The target is a bacterial peroxiredoxin.

Target sequence: MSHHQSLREVMEDFQAKRVATMDPNALKISAGQRSHLIETKNKADFVKAGDLVPDFVLEEVGGARLTRDSLLASGPLVMIFFRFAGCPVCNVALPYYDRELAPTLAELGVGLIAISPQVPERLVEIKEKHGFSFPVATDRDNRLSRYLGILYSYDEPSRQAAIANGKPIGEVTGTGTWELPMPAIVIVDRNCKVIFSDVSPDWMIRTEPESVLAAVRGLLTETERAPA

Starting minibinder: MSPLEIVEAFIEEYFSDPEEGLWYLYVKFKLGPLNEEEKELIKALIEVWEDPELRQEVKDFMEERGLDAEVFFKVLKELFKDDLEDYLKELQ

Modelled complex:
């Protein structure tokens, strides 16, 4: 049996490979954006437990229109916010969640969805190449992510590098903007109330499946004990 | 398909960023499972890497399309260097 690695351990391995392969100036620019986010983003501004989630509509990459209420119809919902289909770190995290999180959530009757601002015709590639068991959907114009307080925008060095490479992020995502969500997991109960949020200004740090499962199991236990 | 044809098809599938394709393949290699197509692709990449004539053909293929073959092979080597030797031993 293979030795099980946590998501943090997997990410550390991938980061070492990125450091070994990336152009030094690109590494400096990427590190600068990460440091800026870590230093400037205030957790008090992020979505937190107790918040109510507004009505929203997502566009699943296969064409389905998914509403807040439709996603909550059968139980609580785990939302994974990620940057875009071409993000190397997202291509590590989402397959990890598909293996280590999705099957248990399905057994518990808890929904799972991955959410990005990237337009559906481009976003579809990450779902197809990995064969994810869960829906992948576009948050059009970052509307939900903006409400949740989890957006950031490319800093000037990152914008200049992206333009020089012919790949401004708004062109890559189809959004026309420099905005992306910080990686986050948000869990919502059937009353549209956030019961867990973990928003990471450092995109190399992602929520461990065990934390998600603990929160979900706690919610389900409380629901079973609720007065009739 | 020949090793060259398999690698060229892979590069065309990931035309906008062939290194992104290498990252995807590395993720599948580490986290598993690999499907048969992915196993054949890894084998083909190894054969191209070990054969200077095949490397040159991939280089020509990529340069005709405006892609950087030196970066591609650097990334391939760095991602797989420690694991590739172990994988090759398992295939024998």
């Amino acid at each position: 049996m293979s030795h099980h690695q946590s998501l943090r351990e997997v990410m550390e391995d991938f980061q070492a490979k990125r450091v070994a392969t990336m152009d030094p100036n690109a590494l400096k620019i990427s590190a600068g954006q990460r440091s800026h986010l870590i230093e400037t983003k205030n957790k008090a501004d992020f979505v937190k437990a107790g918040d109510l989630v507004p009505d929203f509509v997502l566009e699943e990459v296969g064409g389905a229109r998914l509403t807040r209420d439709s996603l909550l119809a059968s139980g609580p919902l785990v939302m994974i916010f990620f940057r875009f289909a071409g993000c190397p770190v997202c291509n590590v995290a989402l397959p990890y969640y598909d293996r280590e999180l999705a099957p248990t959530l399905a057994e518990l009757g808890v929904g799972l969805i991955a959410i990005s601002p990237q337009v559906p015709e481009r976003l579809v590639e990450i779902k197809e190449k990995h064969g994810f068991s869960f829906p992948v959907a576009t948050d059009r114009d970052n509307r939900l992510s903006r409400y949740l307080g989890i957006l950031y925008s490319y800093d000037e060095p990152s914008r200049q590098a992206a333009i020089a490479n012919g790949k401004p992020i708004g062109e890559v995502t189809g959004t026309g903007t420099w905005e992306l969500p910080m990686p986050a997991i948000v869990i919502v109960d059937r009353n549209c109330k956030v019961i867990f949020s973990d928003v990471s200004p450092d995109w190399m740090i992602r929520t461990e499946p065990e934390s998600v499962l603990a929160a979900v199991r706690g919610l389900l236990t409380e629901t079973e004990r609720a007065p009739a | 398909m020949s090793p060259l044809e398999i690698v060229e098809a892979f590069i065309e599938e990931y035309f906008s960023d062939p290194e992104e394709g290498l990252w995807y393949l590395y993720v599948k290699f580490k986290l598993g499972p690999l499907n048969e197509e992915e196993k054949e692709l890894i084998k083909a990449l190894i054969e191209v890497w070990e054969d200077p004539e095949l490397r040159q053909e991939v280089k020509d293929f990529m340069e005709e399309r405006g892609l950087d073959a030196e970066v591609f092979f650097k990334v391939l080597k760095e991602l797989f260097k420690d694991d590739l030797e172990d994988y090759l031993k398992e295939l024998q």

All structures and binding effects described here are predicted by computation, not measured in a laboratory.

In the presence of Val27Met, predicted binding to the target appears diminished. Val27, in the binder's second helix, rests against target Phe14, whereas the methionine mutant cannot be placed reliably on the target. Both side chains are hydrophobic, so the longer, unbranched shape may be the problem. The starting design remains the incumbent.

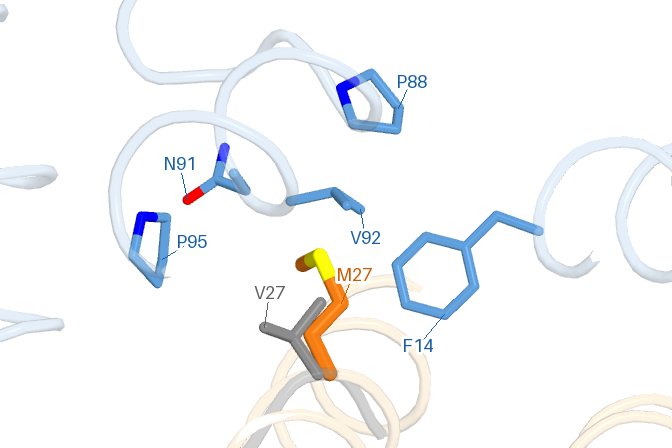
Val27Met near target Phe14, Val92 and Pro95, with the old side chain in gray, the new one in orange and target residues in blue. Each close-up shows one of several predicted models, with close polar atoms joined by dashes; some don't hold up in repeat predictions, and the text doesn't count them.

The Tyr26Trp mutant looks like a large improvement in predicted binding. Tyr26, also in helix 2, lies against target Phe14 and Lys17. Tryptophan keeps both and reaches target Asp13, while binder Glu78 gains a packing contact with Lys17. The broader ring probably covers more of this target helix, including the nonpolar stem of the lysine. Tyr26Trp is carried forward as the new incumbent.

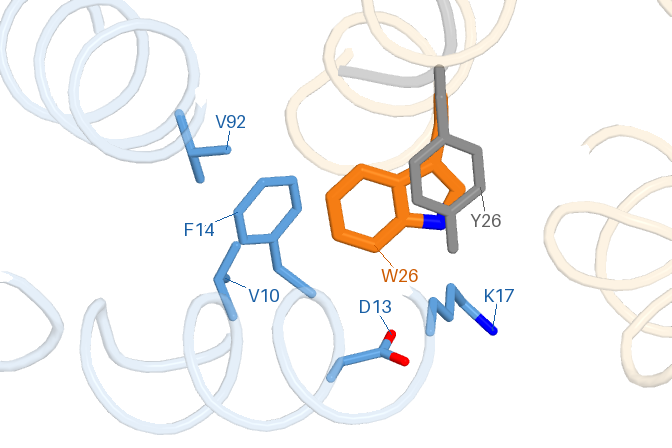
Tyr26Trp with target Val10, Asp13, Phe14, Lys17 and Val92.

Carrying Val71Leu/Leu79Phe, the binder is predicted to bind about as well as the incumbent. Both positions are in helix 5. Val71 has no consistent partner, and leucine only grazes target Thr21. Leu79 sits against target Lys17, which phenylalanine merely brushes. The added bulk seems to find little new surface, and neither mutation is kept.

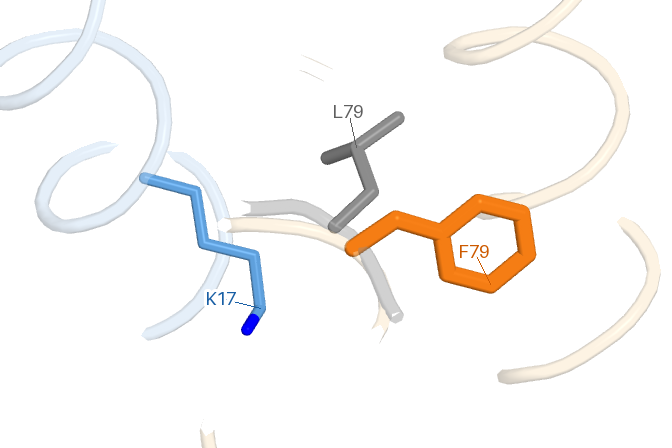
Leu79Phe beside target Lys17.

Relative to the incumbent, Lys28Ala makes for a much poorer predicted binder. Neither lysine nor alanine at this helix 2 position holds a steady contact with the target, so direct contacts do not explain the loss. The binder does settle differently: its Trp23 leaves target Lys17 and Arg18, and its Tyr24 leaves target Lys129. Binder Pro18 and Glu19 now meet target Met22, and Glu19 pairs with target Arg18, evidently without making up the difference.

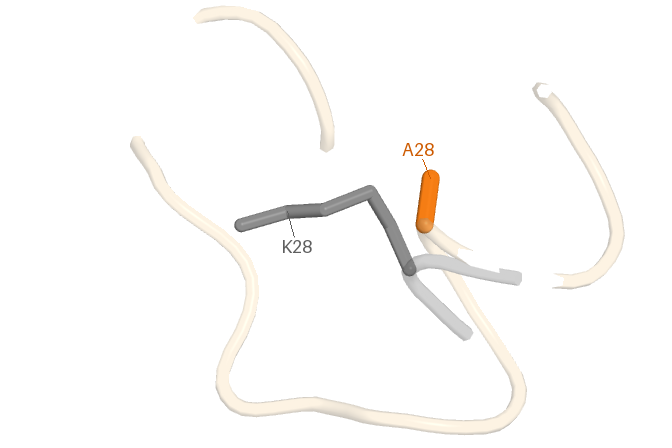
Lys28Ala, with no target residue close enough to be drawn.

The Val27Met/Lys28Ala change hurts predicted binding badly. In the incumbent, Val27 touches target Val92 and Pro95. Methionine retains these and adds Asn91 and His130, while position 28 stays out of contact. However, the binder moves, separating its Tyr24 from target His130 and its Leu31 from target Tyr96. Each mutation has already fared poorly alone, and a longer reach at 27 does not rescue the pair.

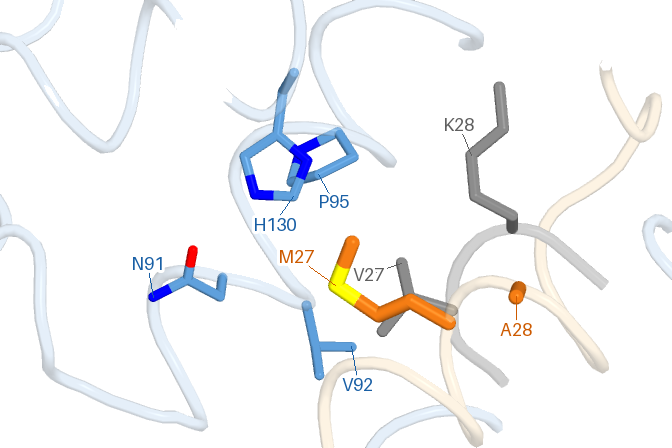
Val27Met/Lys28Ala with target Asn91, Val92, Pro95 and His130.

With Trp23Gln, modelled binding appears greatly diminished. Trp23, in helix 2, spans target Phe14, Lys17 and Arg18, but glutamine reaches only Phe14. A large, flat ring can lie along lysine and arginine side chains, and a smaller polar amide presumably cannot replace that surface. The incumbent keeps its tryptophan.

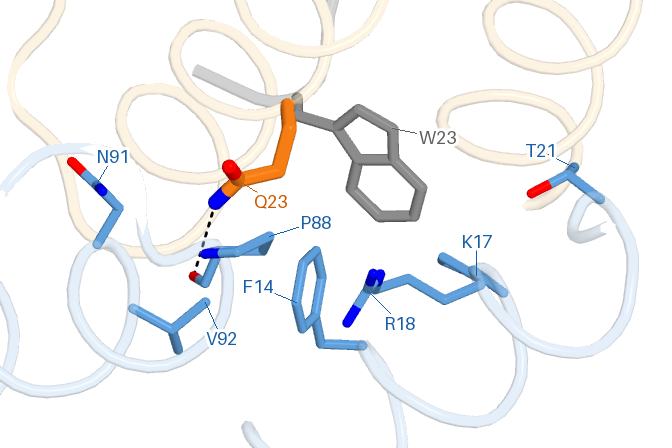
Trp23Gln with nearby target residues, including Phe14, Lys17 and Arg18.

Honestly, the Leu31Glu mutant looks like a big step backward in the prediction. Leu31, at the end of helix 2, nestles against target Pro95, Tyr96 and Arg99, and its backbone hydrogen-bonds to Arg99. With glutamate, no dependable binding mode emerges. Although the arginine offers an opposite charge, this site seems to need nonpolar bulk instead.

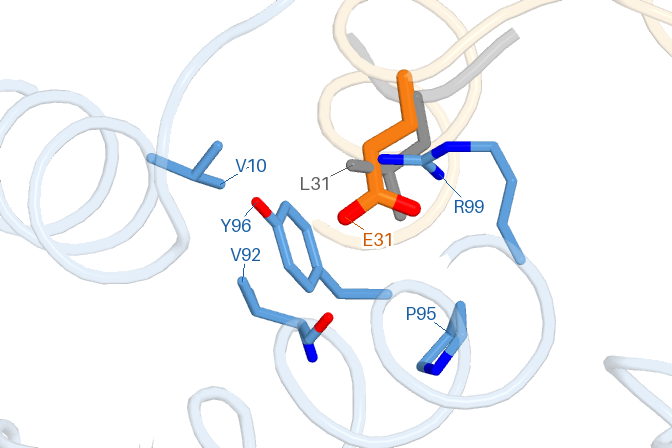
Leu31Glu with target Val10, Val92, Pro95, Tyr96 and Arg99.

Carrying Lys30Arg, the binder is expected to bind much like the incumbent. Lys30, in helix 2, forms a hydrogen bond to target Gln5 and a salt bridge to target Asp13. Arginine preserves both and moves its packing from Asp13 to Val10, while binder Phe29 picks up target Met1. Either positive side chain appears to serve, and lysine stays.

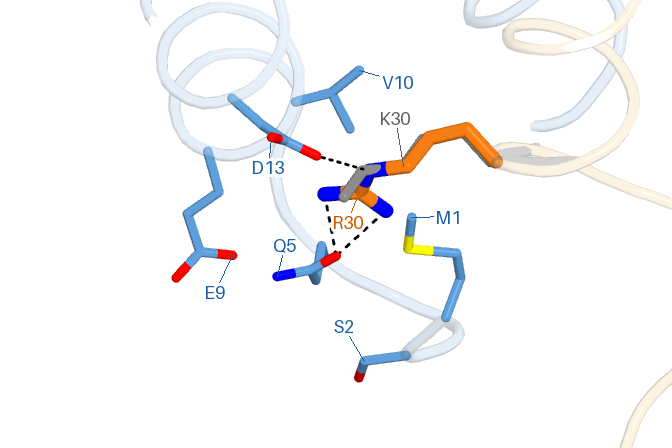
Lys30Arg with nearby target residues, including Gln5, Val10 and Asp13.

Relative to the incumbent, Asp83Asn/Glu90Pro yields an equivalent predicted binder. Asp83, in a binder loop, only skims target Lys17, and asparagine loses that touch. Position 90, in helix 6, is off the interface with either residue. These two negative charges seem to contribute little, and the mutant is set aside.

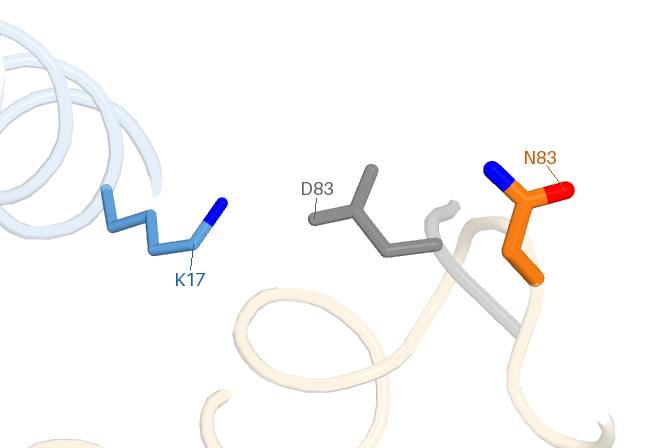
Asp83Asn beside target Lys17.

The Lys28Ala/Leu79Phe change is neutral for predicted binding. Position 28 again has no lasting contact, but Phe79 spreads across target Phe14, Lys17 and Arg18, where leucine meets only Lys17. Binder Trp23 trades target Lys17 for Pro88, binder Tyr24 gains target Asn91, and the salt bridge from binder Glu20 to target Lys129 disappears. Since Lys28Ala alone is so costly, Phe79 appears to compensate in this setting, perhaps through its wider footprint. The incumbent is unchanged.

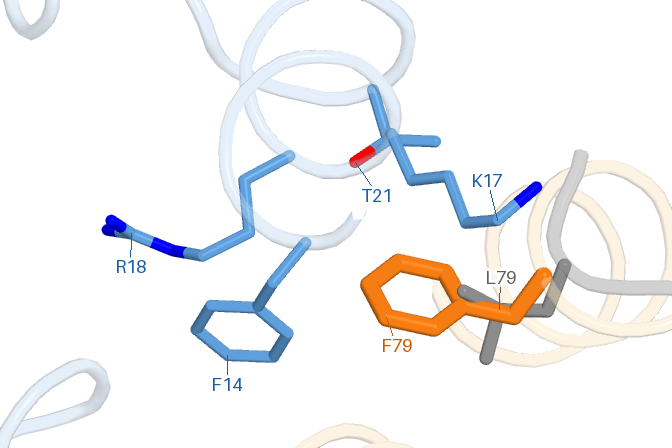
Leu79Phe with target Phe14, Lys17, Arg18 and Thr21.

In the presence of Val27Leu/Leu79Phe, predicted binding appears enhanced. Where Val27 touches target Val92 and Pro95, Leu27 fits among Met11, Phe14 and Val92, bridging nonpolar side chains from two target helices. Phe79, unlike Leu79, has no regular contact. The binder reseats, with its Glu20 switching salt-bridge partner from target Lys129 to Arg18, its Tyr24 moving from target Lys129 and His130 to Phe14, and its Trp23 gaining a hydrogen bond to target Thr21. The contacts suggest a role for Leu27, but it is not tested alone, so the credit belongs to the pair. Both mutations join Tyr26Trp in the new incumbent.

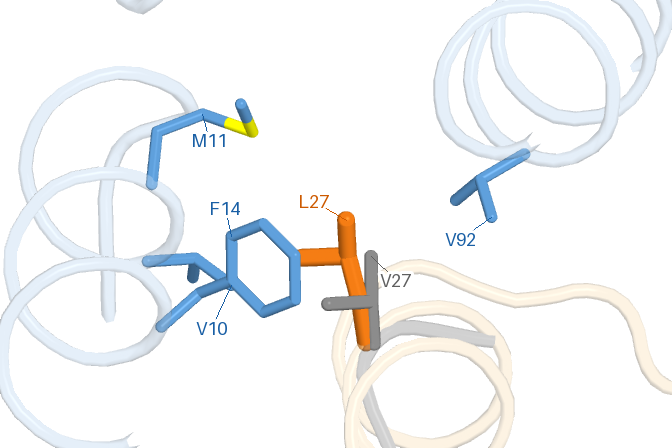
Val27Leu with target Val10, Met11, Phe14 and Val92, the old binder laid onto the new pose.

The Pro33Leu/Glu38Asp mutant looks like a wash for predicted binding. Pro33, in the loop after helix 2, leans on target Pro95 and Arg99, whereas leucine meets Val92, Pro95 and Tyr96. The backbone of binder Gly32 gains a hydrogen bond to Arg99, but binder Lys28 lets go of Pro95 and binder Leu31 of Val92. Position 38, in helix 3, stays clear of the target. Gains and losses seem to cancel, and neither mutation is adopted.

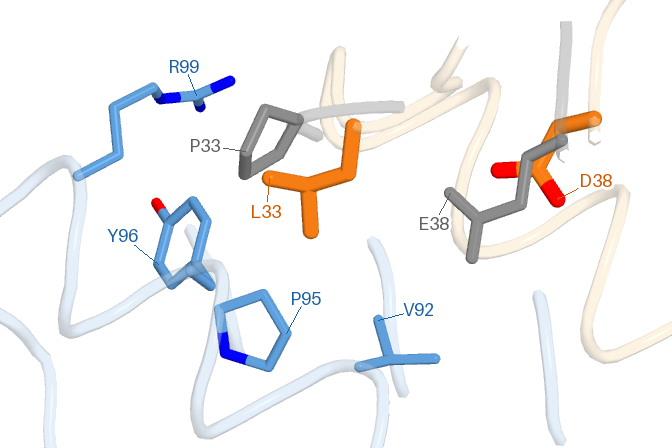
Pro33Leu/Glu38Asp with target Val92, Pro95, Tyr96 and Arg99.

Carrying Val75Glu, the binder is predicted to bind far worse than the incumbent. Val75, in helix 5, sits against target Thr21, and the glutamate mutant finds no well-defined position on the target. The loss is large for so modest a contact. A charge here may be hard to bury, or may disturb the binder's own helix packing.

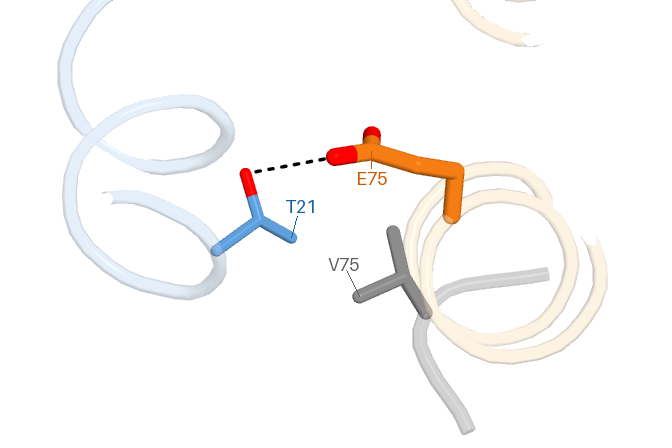
Val75Glu beside target Thr21.

Relative to the incumbent, Leu31Ala gives a far weaker predicted binder. Leu31 now fills a hydrophobic patch formed by target Leu7, Val10, Val92 and Tyr96, and still hydrogen-bonds to Arg99 through its backbone. With alanine, the placement of the binder becomes uncertain. Alanine has the same backbone and introduces no charge, which points to the leucine's bulk as what matters.

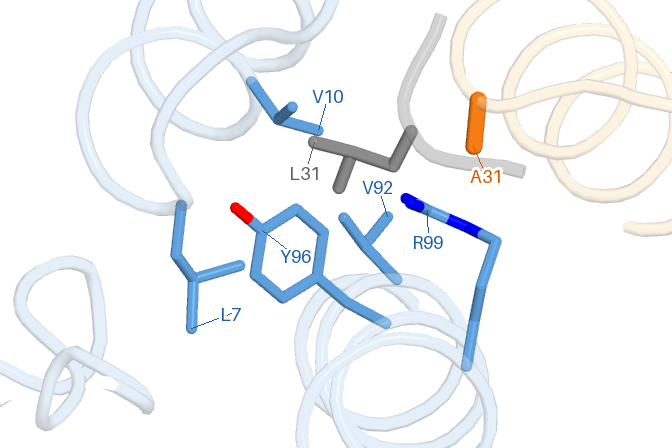
Leu31Ala with target Leu7, Val10, Val92, Tyr96 and Arg99.

The Leu31Gly/Gly32Asn change sharply hurts predicted binding. Leu31 gives up its hydrophobic patch and hydrogen bond, and loop residue 32 loses its light touch on target Pro95, Tyr96 and Arg99. The binder docks in a different arrangement, with neither new residue engaged. Removing the leucine is a plausible cause, given the alanine result, though the effect of Gly32Asn cannot be separated.

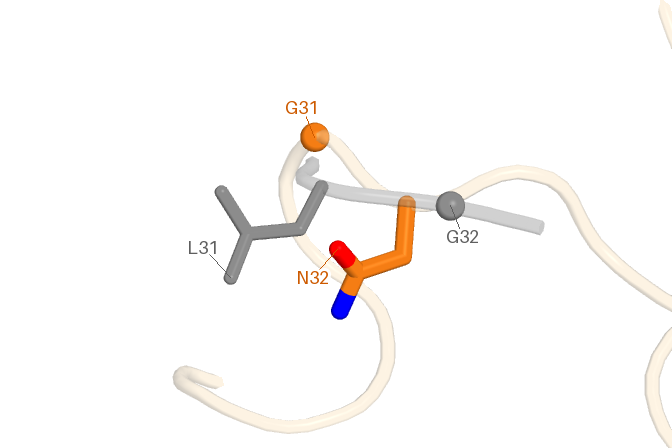
Leu31Gly/Gly32Asn, the old binder laid onto the new pose, with no target residue close enough to be drawn.

With Leu31Glu, now made in the reseated incumbent, computed binding appears greatly diminished. The leucine's contacts with target Leu7, Val10, Val92 and Tyr96 give way to a complex that cannot be modelled with confidence. A carboxylate would probably lose its surrounding water among these residues and get little in return. Glutamate thus fares poorly in both backgrounds.

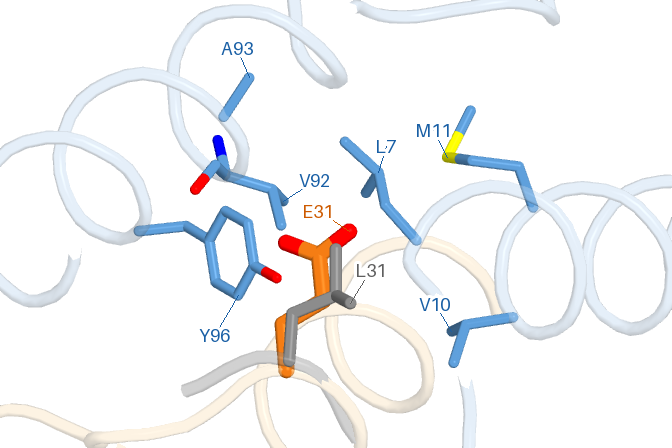
Leu31Glu laid onto the incumbent's pose, with nearby target residues including Leu7, Val10, Val92 and Tyr96.

Honestly, the Pro33Leu mutant on its own looks like a wash in the prediction. Leucine again keeps target Pro95 and exchanges Arg99 for Val92 and Tyr96. Binder Gly32 gains its hydrogen bond to Arg99, while binder Lys28 and Leu31 lose Pro95 and Val92, respectively. The leucine seems mostly to take over surface its neighbours already cover, and Glu38Asp evidently added little to the earlier pair. Proline stays.

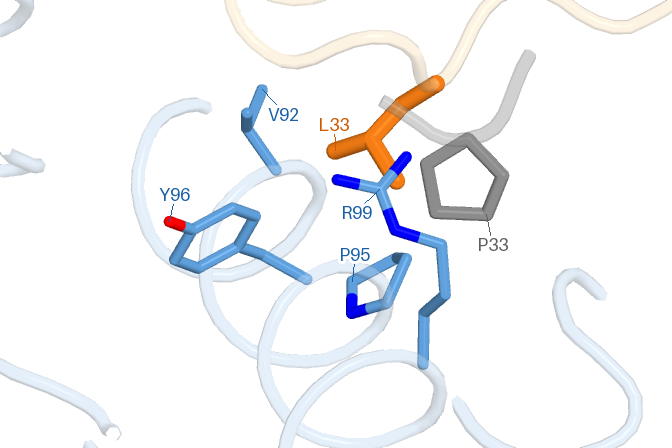
Pro33Leu with target Val92, Pro95, Tyr96 and Arg99.

Carrying Leu27Lys/Pro33Lys, the binder is expected to bind much worse than the incumbent. Leu27 lies among target Met11, Phe14 and Val92, and Pro33 against Pro95 and Arg99, but the double mutant has no trustworthy docked structure. Lys27 would bring a charge into a nonpolar site, and Lys33 might be repelled by Arg99. Either or both could be responsible.

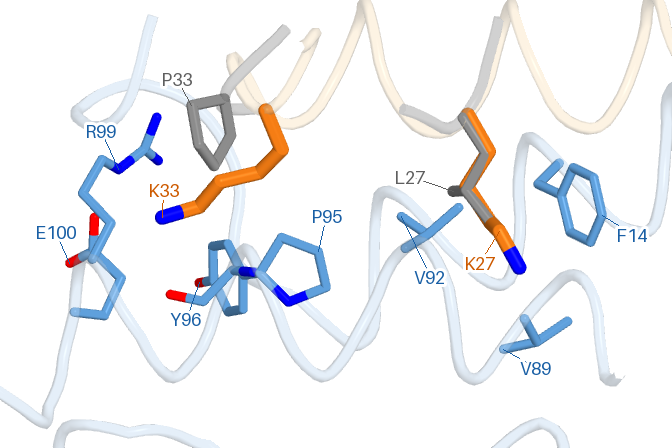
Leu27Lys/Pro33Lys laid onto the incumbent's pose, with nearby target residues including Phe14, Val92, Pro95 and Arg99.

The best design overall is Tyr26Trp/Val27Leu/Leu79Phe, with a confidently modelled interface and far better predicted binding than the starting design.

Final sequence: MSPLEIVEAFIEEYFSDPEEGLWYLWLKFKLGPLNEEEKELIKALIEVWEDPELRQEVKDFMEERGLDAEVFFKVLKEFFKDDLEDYLKELQ

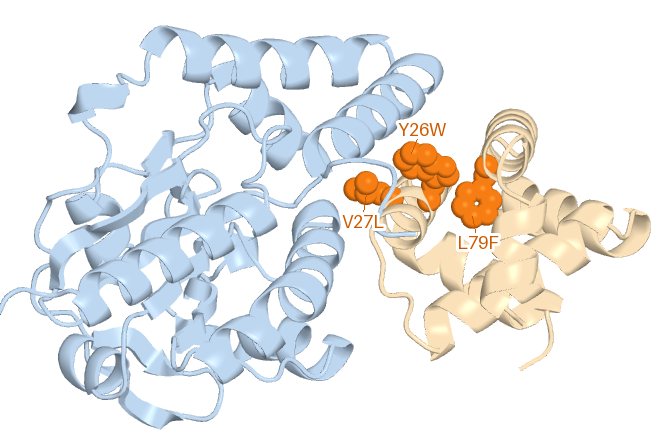
The whole final complex, with the target in pale blue, the binder in pale orange and the side chains that differ from the start as orange spheres.

The predictions favor a binder whose second helix lays aromatic and branched nonpolar side chains across the target surface around Phe14 and Val92. They prefer tryptophan at binder position 23, over target Phe14, Lys17 and Arg18, and at 26, over target Asp13, Phe14 and Lys17. They call for leucine at 31, filling the patch of target Leu7, Val10, Val92 and Tyr96 with its backbone bonded to Arg99. Leucine at 27 is favored together with Phe79, and valine at 75 against target Thr21. Binder Tyr24, on target Phe14, Pro88 and Val89, and binder Glu20, paired with target Arg18, complete the modelled interface, though neither is tested by mutation.

The predictions allow lysine or arginine at binder position 30 and proline or leucine at 33, and show no gain from the changes tried at 38, 83 and 90. They disfavor glutamate at 31 or 75, a shortened side chain at 31, glutamine at 23, methionine at 27, and lysines at 27 and 33 together. Lys28, which touches target Val92 and Pro95 in the final design, is safest kept, since alanine there is tolerated only alongside Phe79.